Biochemist: The target is the acetolactate synthase 3 regulatory subunit from Campylobacter: MNQLSIFLENKPGELTQLTQILSDVKVSIDSIMIAETSSFGVVRLITKDYERAMNELKSAGFSVRVIKVIGVLMQNEVGAFHKIVELLSKNSININYCYSFYSGDNKGVFVFSVDKVELAKELLEKVEFHLVEYV

The starting nanobody, numbered sequentially, is: QVQLVESGGGLVQAGGTLKLSCAASGSISSFATMAWYRQAPGKQRELVASIRSNGITNYADSVKGRFTISKDNAENTLYLRMNSLKPEDTAVYYCKAAELTDVGVEEYWGQGTQVTVSS

The two are predicted to dock like this:
């Protein structure tokens, strides 16, 4: 699954400008998360038309990367997240970060950034987790 | 690992001009931003000026109209031209770069160069 990572300066109005651009080009936000420090922030964005969103943001002067992440469709099951974390840990795969968003029908998509993306995808598929490639 | 080395600091009289340089050990064309910060004795480090990968600049209010940030991607060098220098511009000036990575942002800092503005 593809995630956008967008650099934000620690300056008033940076996020407002970003969201205005997305609104103007009619890009829907499936998930948005902000990680920040005292100096800057990173916006992590999941959207259906990520290439158009990326191109418009770059044209406005934002630094943008496309990051390969793993989306796992899960129902609200006790211990499902632990099973994933344990499987990845047993196989020496680091989780850089994780977040989730609502997918409808009482399901969520858990998004994982990992150091060994292809190995993690293979392992999760072998134990029959449902991977999401597109939103 | 990118290394940043500042140069061009020194002693200058009020109203004078200095040009600071920051040489990078690698390509600067992919950095999300590069910036100059300064720190006066007993004060917090503050942003002076920044430049984005596409050339968009931003300045602290205290230096607008007097300082100019620029970069040369071919020479992997960041510049700060400081005109109409005042005693309150006295500080250690630091070069900073920020790179957007797969996991977040990595920051690189120079060692700093002293700027002293005398009356």
């Amino acid at each position: 699954m593809n995630q956008l990572s967008i650099f934000l300066e620690n300056k008033p109005g940076e996020l407002t400008q970003l969201t205005q651009i997305l609104s103007d080009v009619k890009v829907s936000i499936d998930s948005i998360m902000i990680a920040e420090t005292s100096s800057f922030g990173v916006v992590r964005l999941i959207t259906k038309d990520y290439e158009r969103a990326m191109n418009e943001l770059k044209s406005a002067g934002f630094s943008v990367r496309v990051i390969k992440v793993i989306g796992v469709l899960m129902q609200n099951e006790v211990g499902a997240f632990h099973k994933i974390v344990e499987l990845l840990s047993k196989n020496s795969i680091n989780i850089n970060y994780c977040y989730s968003f609502y997918s409808g029908d009482n399901k969520g998509v858990f998004v994982f950034s990992v150091d060994k993306v292809e190995l993690a995808k293979e392992l999760l598929e072998k134990v029959e987790f449902h991977l999401v490639e597109y939103v | 690992q990118v290394q940043l080395v500042e140069s061009g600091g020194g002693l200058v009289q009020a109203g004078g001009t200095l040009k600071l340089s920051c040489a990078a050990s690698g390509s600067i064309s992919s950095f999300a931003t590069m910036a100059w910060y300064r720190q006066a004795p007993g004060k917090q480090r503050e942003l002076v000026a920044s430049i984005r990968s596409n050339g968009i600049t931003n300045y602290a209010d205290s230096v607008k109209g007097r300082f100019t940030i620029s970069k040369d991607n071919a020479e992997n060098t960041l510049y700060l031209r400081m005109n109409s220098l005042k005693p309150e511009d006295t500080a250690v000036y630091y070069c900073k770069a920020a790179e957007l990575t797969d996991v977040g942002v990595e920051e690189y800092w120079g060692q700093g160069t002293q700027v002293t503005v005398s009356s």

Structural biologist: All structures and binding effects here are inferred by computation, not observed experimentally.

Biochemist: What happens with F31L and R52E in the binder?

Structural biologist: F31 in CDR1 has no consistent target contact, while R52 in CDR2 forms a salt bridge with target E14 and lies near positively charged target K11. The mutant underperforms the starting design, our reference, in silico. It has no reliable pose, but a glutamate facing E14 could turn attraction into repulsion.

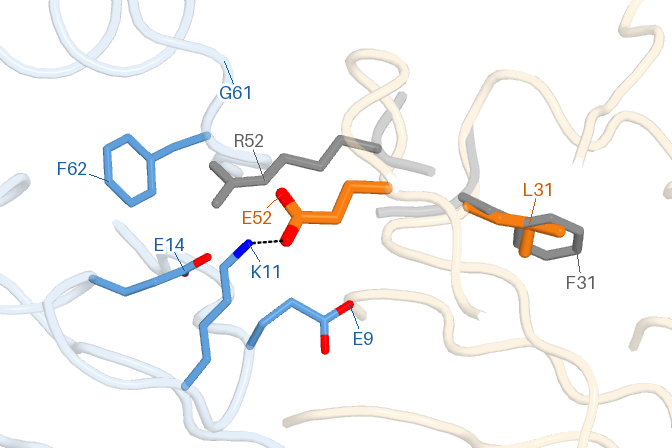
R52E and F31L with target E9, K11 and E14, showing old side chains in gray, new ones in orange and target residues in blue. These views use one predicted model apiece and draw its polar contacts as dashes; the text goes by what most predictions agree on, which may be fewer bonds.

Biochemist: What about A32N with T33K, in CDR1?

Structural biologist: Both original residues rest against target F7, and T33 hydrogen-bonds to target E9. The predicted loss is large, and the binder's placement becomes uncertain. These more polar side chains may suit the aromatic ring poorly, though their effects can't be separated.

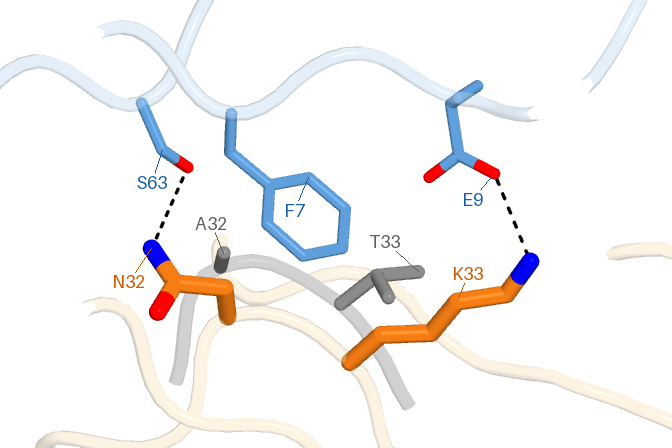
T33K and A32N with target F7, E9 and S63.

Biochemist: How does D102S in CDR3 fare?

Structural biologist: D102 makes a salt bridge with target R65 and leans on target I67. Predicted affinity is essentially unchanged, so the reference stays. Serine only grazes those residues and target Y97, while binder R52 gains a hydrogen bond to the target's G61 backbone. The salt bridge seems dispensable.

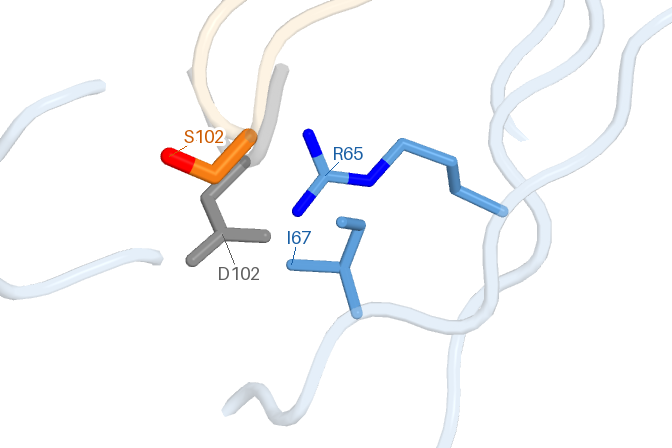
D102S with target R65 and I67.

Biochemist: And A32D together with L100Y?

Structural biologist: A32 touches target F7, and L100 in CDR3 nestles against target S5, V42, V64 and R65. Predicted affinity falls. No dependable pose emerges, so I can only suggest that charge beside F7, extra bulk at position 100, or both are unfavorable.

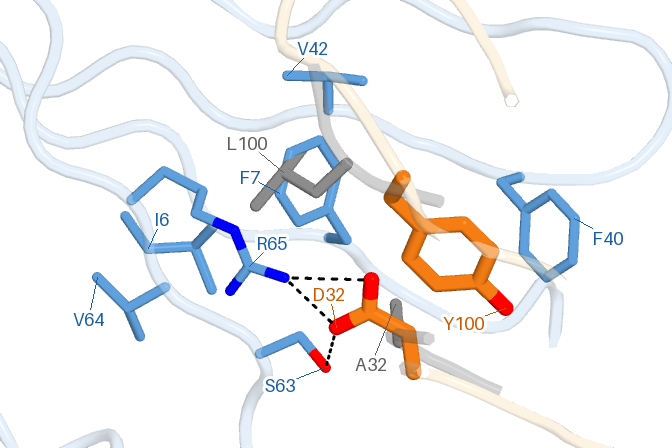
L100Y and A32D with target F7, V42, V64 and R65.

Biochemist: What does V103I do?

Structural biologist: This CDR3 valine contacts target N96 and makes a backbone hydrogen bond to target R44. The mutant ties with the reference in silico and isn't kept. Isoleucine preserves both interactions, its extra methyl apparently adding little.

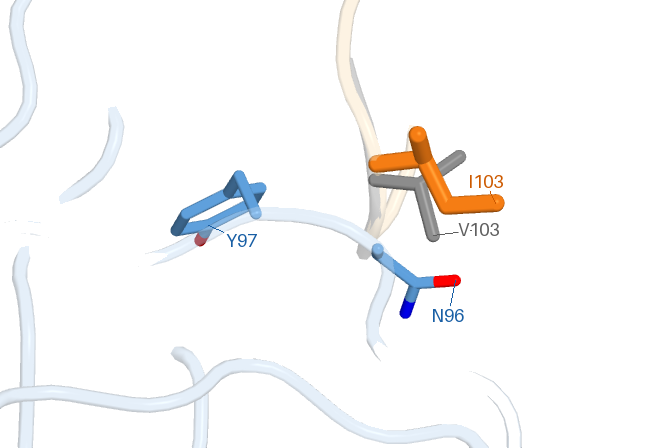
V103I with target N96 and Y97.

Biochemist: And S53T, in CDR2?

Structural biologist: S53 hydrogen-bonds to target S63. Predicted affinity holds about level, and the reference stands. Threonine makes no lasting contact, suggesting that this bond is worth little, perhaps because water can replace it.

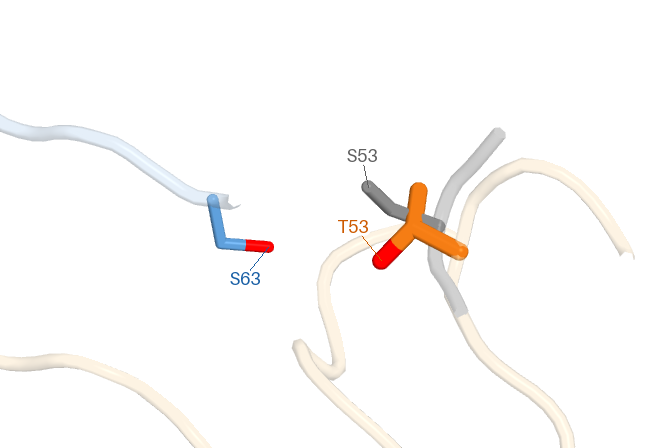
S53T with target S63.

Biochemist: What comes of D102I?

Structural biologist: The aspartate pairs with target R65 and touches target I67. There is no clear predicted gain or loss, so it stays. Isoleucine keeps only the I67 contact, again suggesting that the charge is optional.

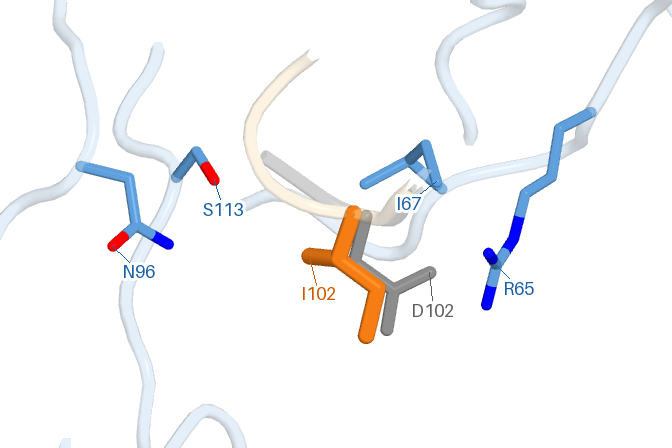
D102I with target R65, I67, N96 and S113.

Biochemist: How about T33L with I56Q?

Structural biologist: T33 contacts target F7 and hydrogen-bonds to target E9, while I56 in CDR2 just brushes target A60 and G61. This mutant outperforms the reference in silico and replaces it. L33 lies against target F7, E9 and F40, whereas Q56 remains peripheral. Binder S50 and K96 gain hydrogen bonds to target E9 and S39, respectively. Leucine reaching both aromatic rings is a plausible reason, though neither substitution is isolated.

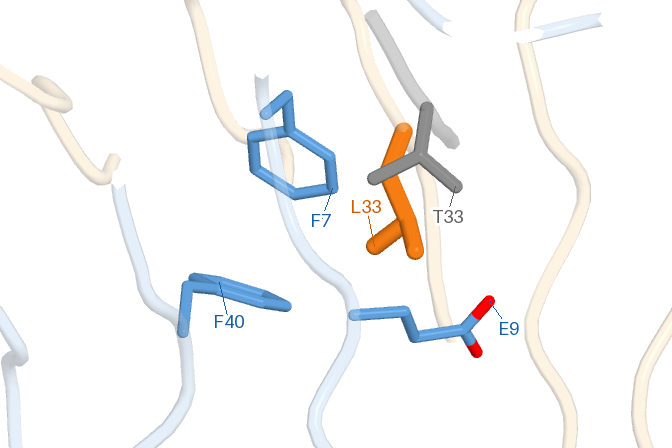
T33L with target F7, E9 and F40.

Biochemist: What follows from R52K and E107Q?

Structural biologist: R52 now hydrogen-bonds to the target's F7 backbone besides pairing with target E14, and E107 in CDR3 rests on target F40. Predicted affinity hardly moves, and neither substitution is adopted. Lysine keeps the salt bridge and glutamine the F40 contact, so a positive charge may suffice at 52, while charge seems unnecessary at 107.

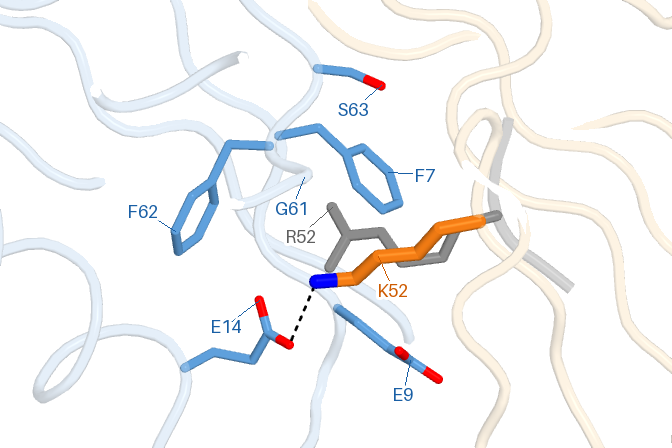
R52K with target F7, E9 and E14.

Biochemist: Suppose N54L is combined with V103I?

Structural biologist: N54 in CDR2 sits against target G61, and V103 engages target R44 and N96. The result is a predicted gain, making this the reference. Both replacements keep those contacts, while binder R52 settles against target F7 and binder Q56 hydrogen-bonds to the G61 backbone. Since V103I alone is neutral in the earlier background, N54L is the likelier contributor, perhaps by seating CDR2 better.

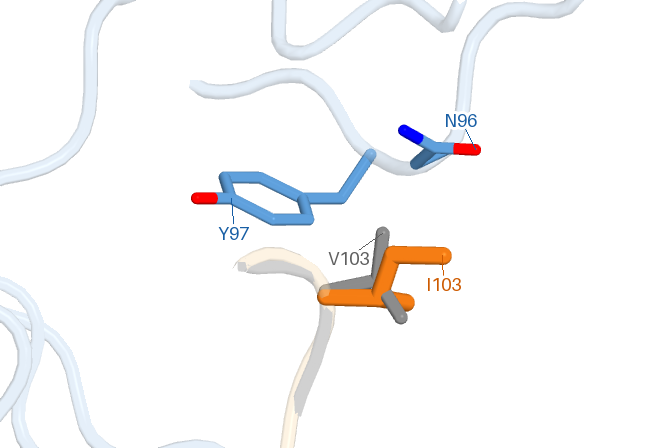
V103I with target N96 and Y97.

Biochemist: What is the effect of Q56L?

Structural biologist: Q56 supplies that hydrogen bond to the target's G61 backbone. The mutant underperforms in silico. Leucine finds no stable partner, and binder L54 loses its G61 contact too. Glutamine's amide, which leucine lacks, probably helps hold this loop against the target.

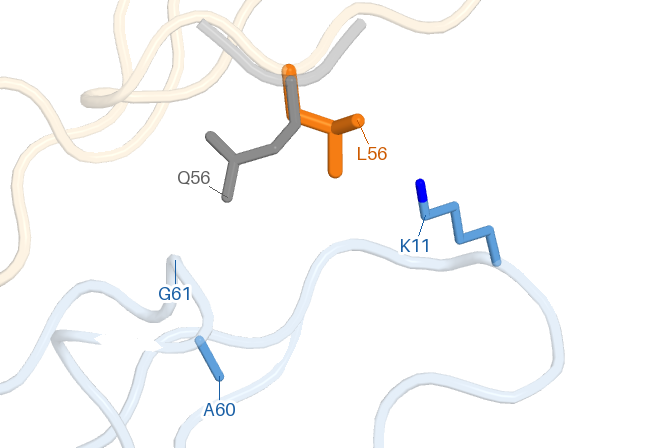
Q56L with target K11, A60 and G61.

Biochemist: And N58H with G104P?

Structural biologist: N58 in CDR2 hydrogen-bonds to target E9, and G104 in CDR3 lightly touches target V42 and R44. Predicted affinity falls sharply, with no trustworthy pose to interpret. Histidine might disrupt the hydrogen bond, or proline might forbid a backbone shape that glycine allows.

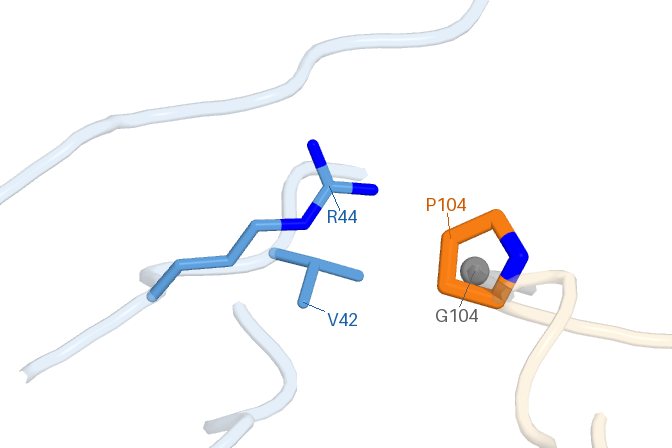
G104P with target V42 and R44.

Biochemist: How do L100V and E107Y fare together?

Structural biologist: L100 covers target S5, V42, S63, V64 and R65, and E107 contacts target F40. They bring a large predicted loss. Y107 still meets F40, but V100 rests only on target S5 and F7, with a backbone hydrogen bond to R65. Binder S50, N58 and K96 lose their hydrogen bonds. Valine may be too short to fill leucine's place, although the tyrosine could contribute.

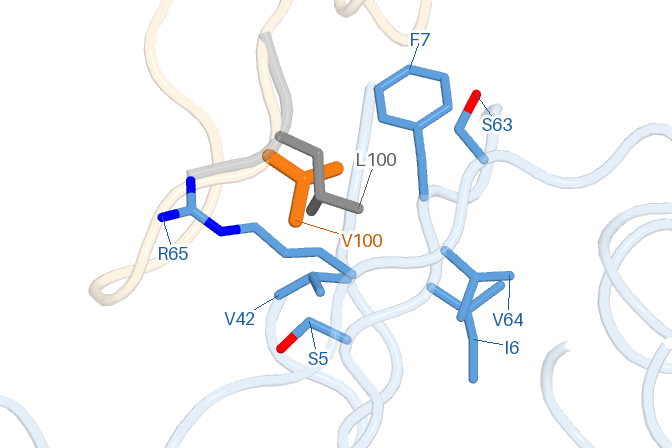
L100V with target S5, F7, V42, V64 and R65.

Biochemist: What about K96L in the binder?

Structural biologist: K96, at the base of CDR3, hydrogen-bonds to target S39 and lies against target F40. Predicted affinity rises, and this becomes the reference. Leucine gives up the bond but retains F40, and binder N58 gains contact with target K11. The ring probably prefers a nonpolar neighbor, which avoids the cost of partly burying a charge.

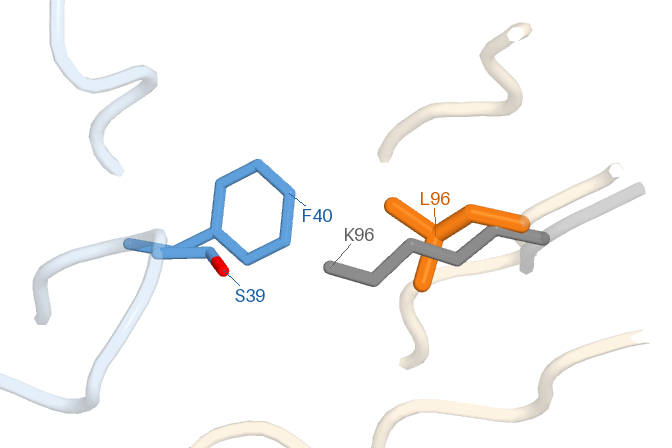
K96L with target S39 and F40.

Biochemist: What happens with L33E and L100W?

Structural biologist: L33 touches target F7, E9 and F40, while L100 spans target S5, F7, V42 and S63 through R65. The mutant underperforms by a wide margin in silico. E33 loses F40 and brings its negative charge near E9. W100 hydrogen-bonds to S63 but loses V42. Despite some new contacts elsewhere, binder R52, N58 and L96 come away from target F7, K11 and F40, respectively. Repulsion, tryptophan's bulk, or both may shift the interface.

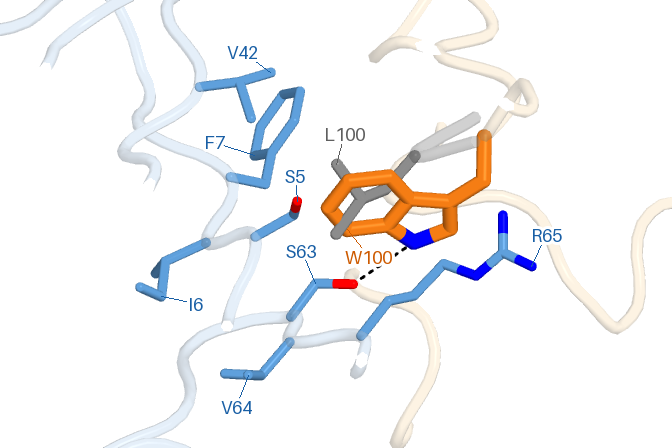
L100W with target S5, F7, V42, S63 and R65.

Biochemist: And A98M with T101L, in CDR3?

Structural biologist: A98 sits against target F7 and F40, while T101 skims target R65 and I67. Predicted affinity falls steeply. M98 still touches both rings and L101 grazes R65, but binder L33, L96 and E107 all lose F40. Methionine may crowd its neighbors away, though T101L can't be excluded as a cause.

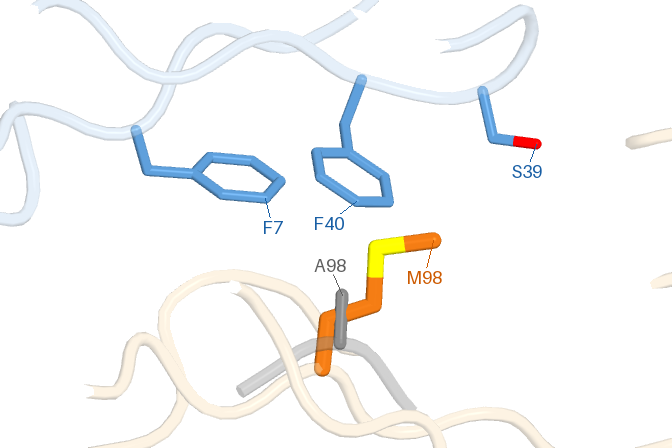
A98M with target F7, S39 and F40.

Biochemist: How does D102Q compare?

Structural biologist: D102 still pairs with target R65 and contacts target I67. The mutant roughly matches the reference in silico and isn't carried forward. Glutamine retains I67, binder L100 gains a backbone hydrogen bond to R65, and binder N58 loses target K11. As with serine and isoleucine, the salt bridge appears to offer little net benefit.

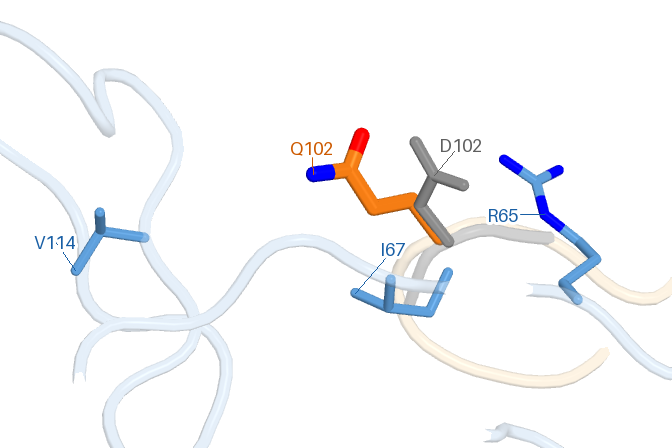
D102Q with target R65, I67 and V114.

Biochemist: What does L100Y do on its own?

Structural biologist: L100 fits against target S5, F7, V42 and S63 through R65. The predicted loss is large, and here it belongs to one substitution. Without a credible pose, contacts can't explain it, but tyrosine's rigid ring may fit poorly into a space suited to leucine.

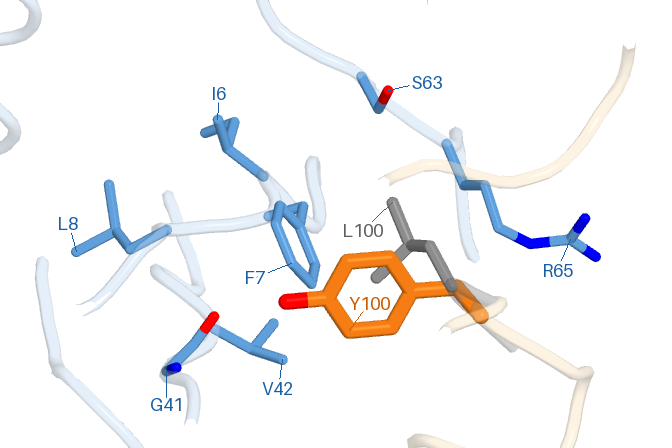
L100Y laid onto the reference's pose, with target F7, V42, S63 and R65.

Biochemist: Which design comes out best overall?

Structural biologist: The one carrying T33L, N54L, I56Q, K96L and V103I. It far outperforms the start in silico, with a confidently modelled interface: QVQLVESGGGLVQAGGTLKLSCAASGSISSFALMAWYRQAPGKQRELVASIRSLGQTNYADSVKGRFTISKDNAENTLYLRMNSLKPEDTAVYYCLAAELTDIGVEEYWGQGTQVTVSS

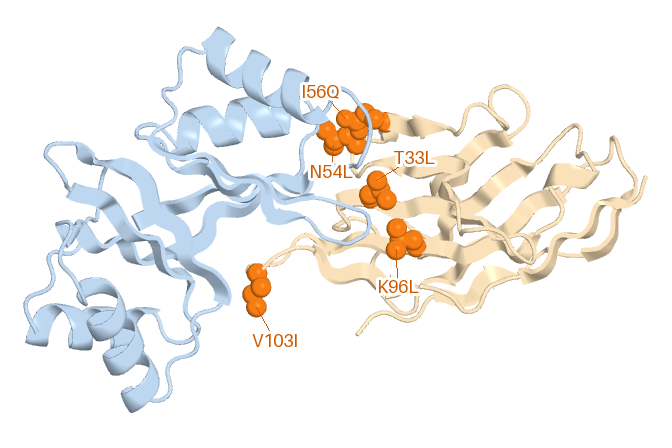
The final complex, with the target pale blue, the binder pale orange and side chains that differ from the start as orange spheres.

Biochemist: So what does this target want from a binder?

Structural biologist: The predictions favor closely fitting nonpolar side chains around target F7 and F40, supplied by binder A32, L33, L96, A98 and V105, with L100 reaching toward target V42 and V64. Beside that core, they favor polar partners in the binder: a positive residue at 52 for target E14, S50 and N58 for target E9, and Q56 for the target's G61 backbone, with L54 alongside. Binder positions 53, 102 and 103 tolerate the substitutions tried.

The clearest things to avoid are tyrosine at 100 and leucine at 56. Paired substitutions also argue, less directly, against valine or tryptophan at 100, polar residues at 32, charge at 33, an acid at 52, bulk at 98 and proline at 104.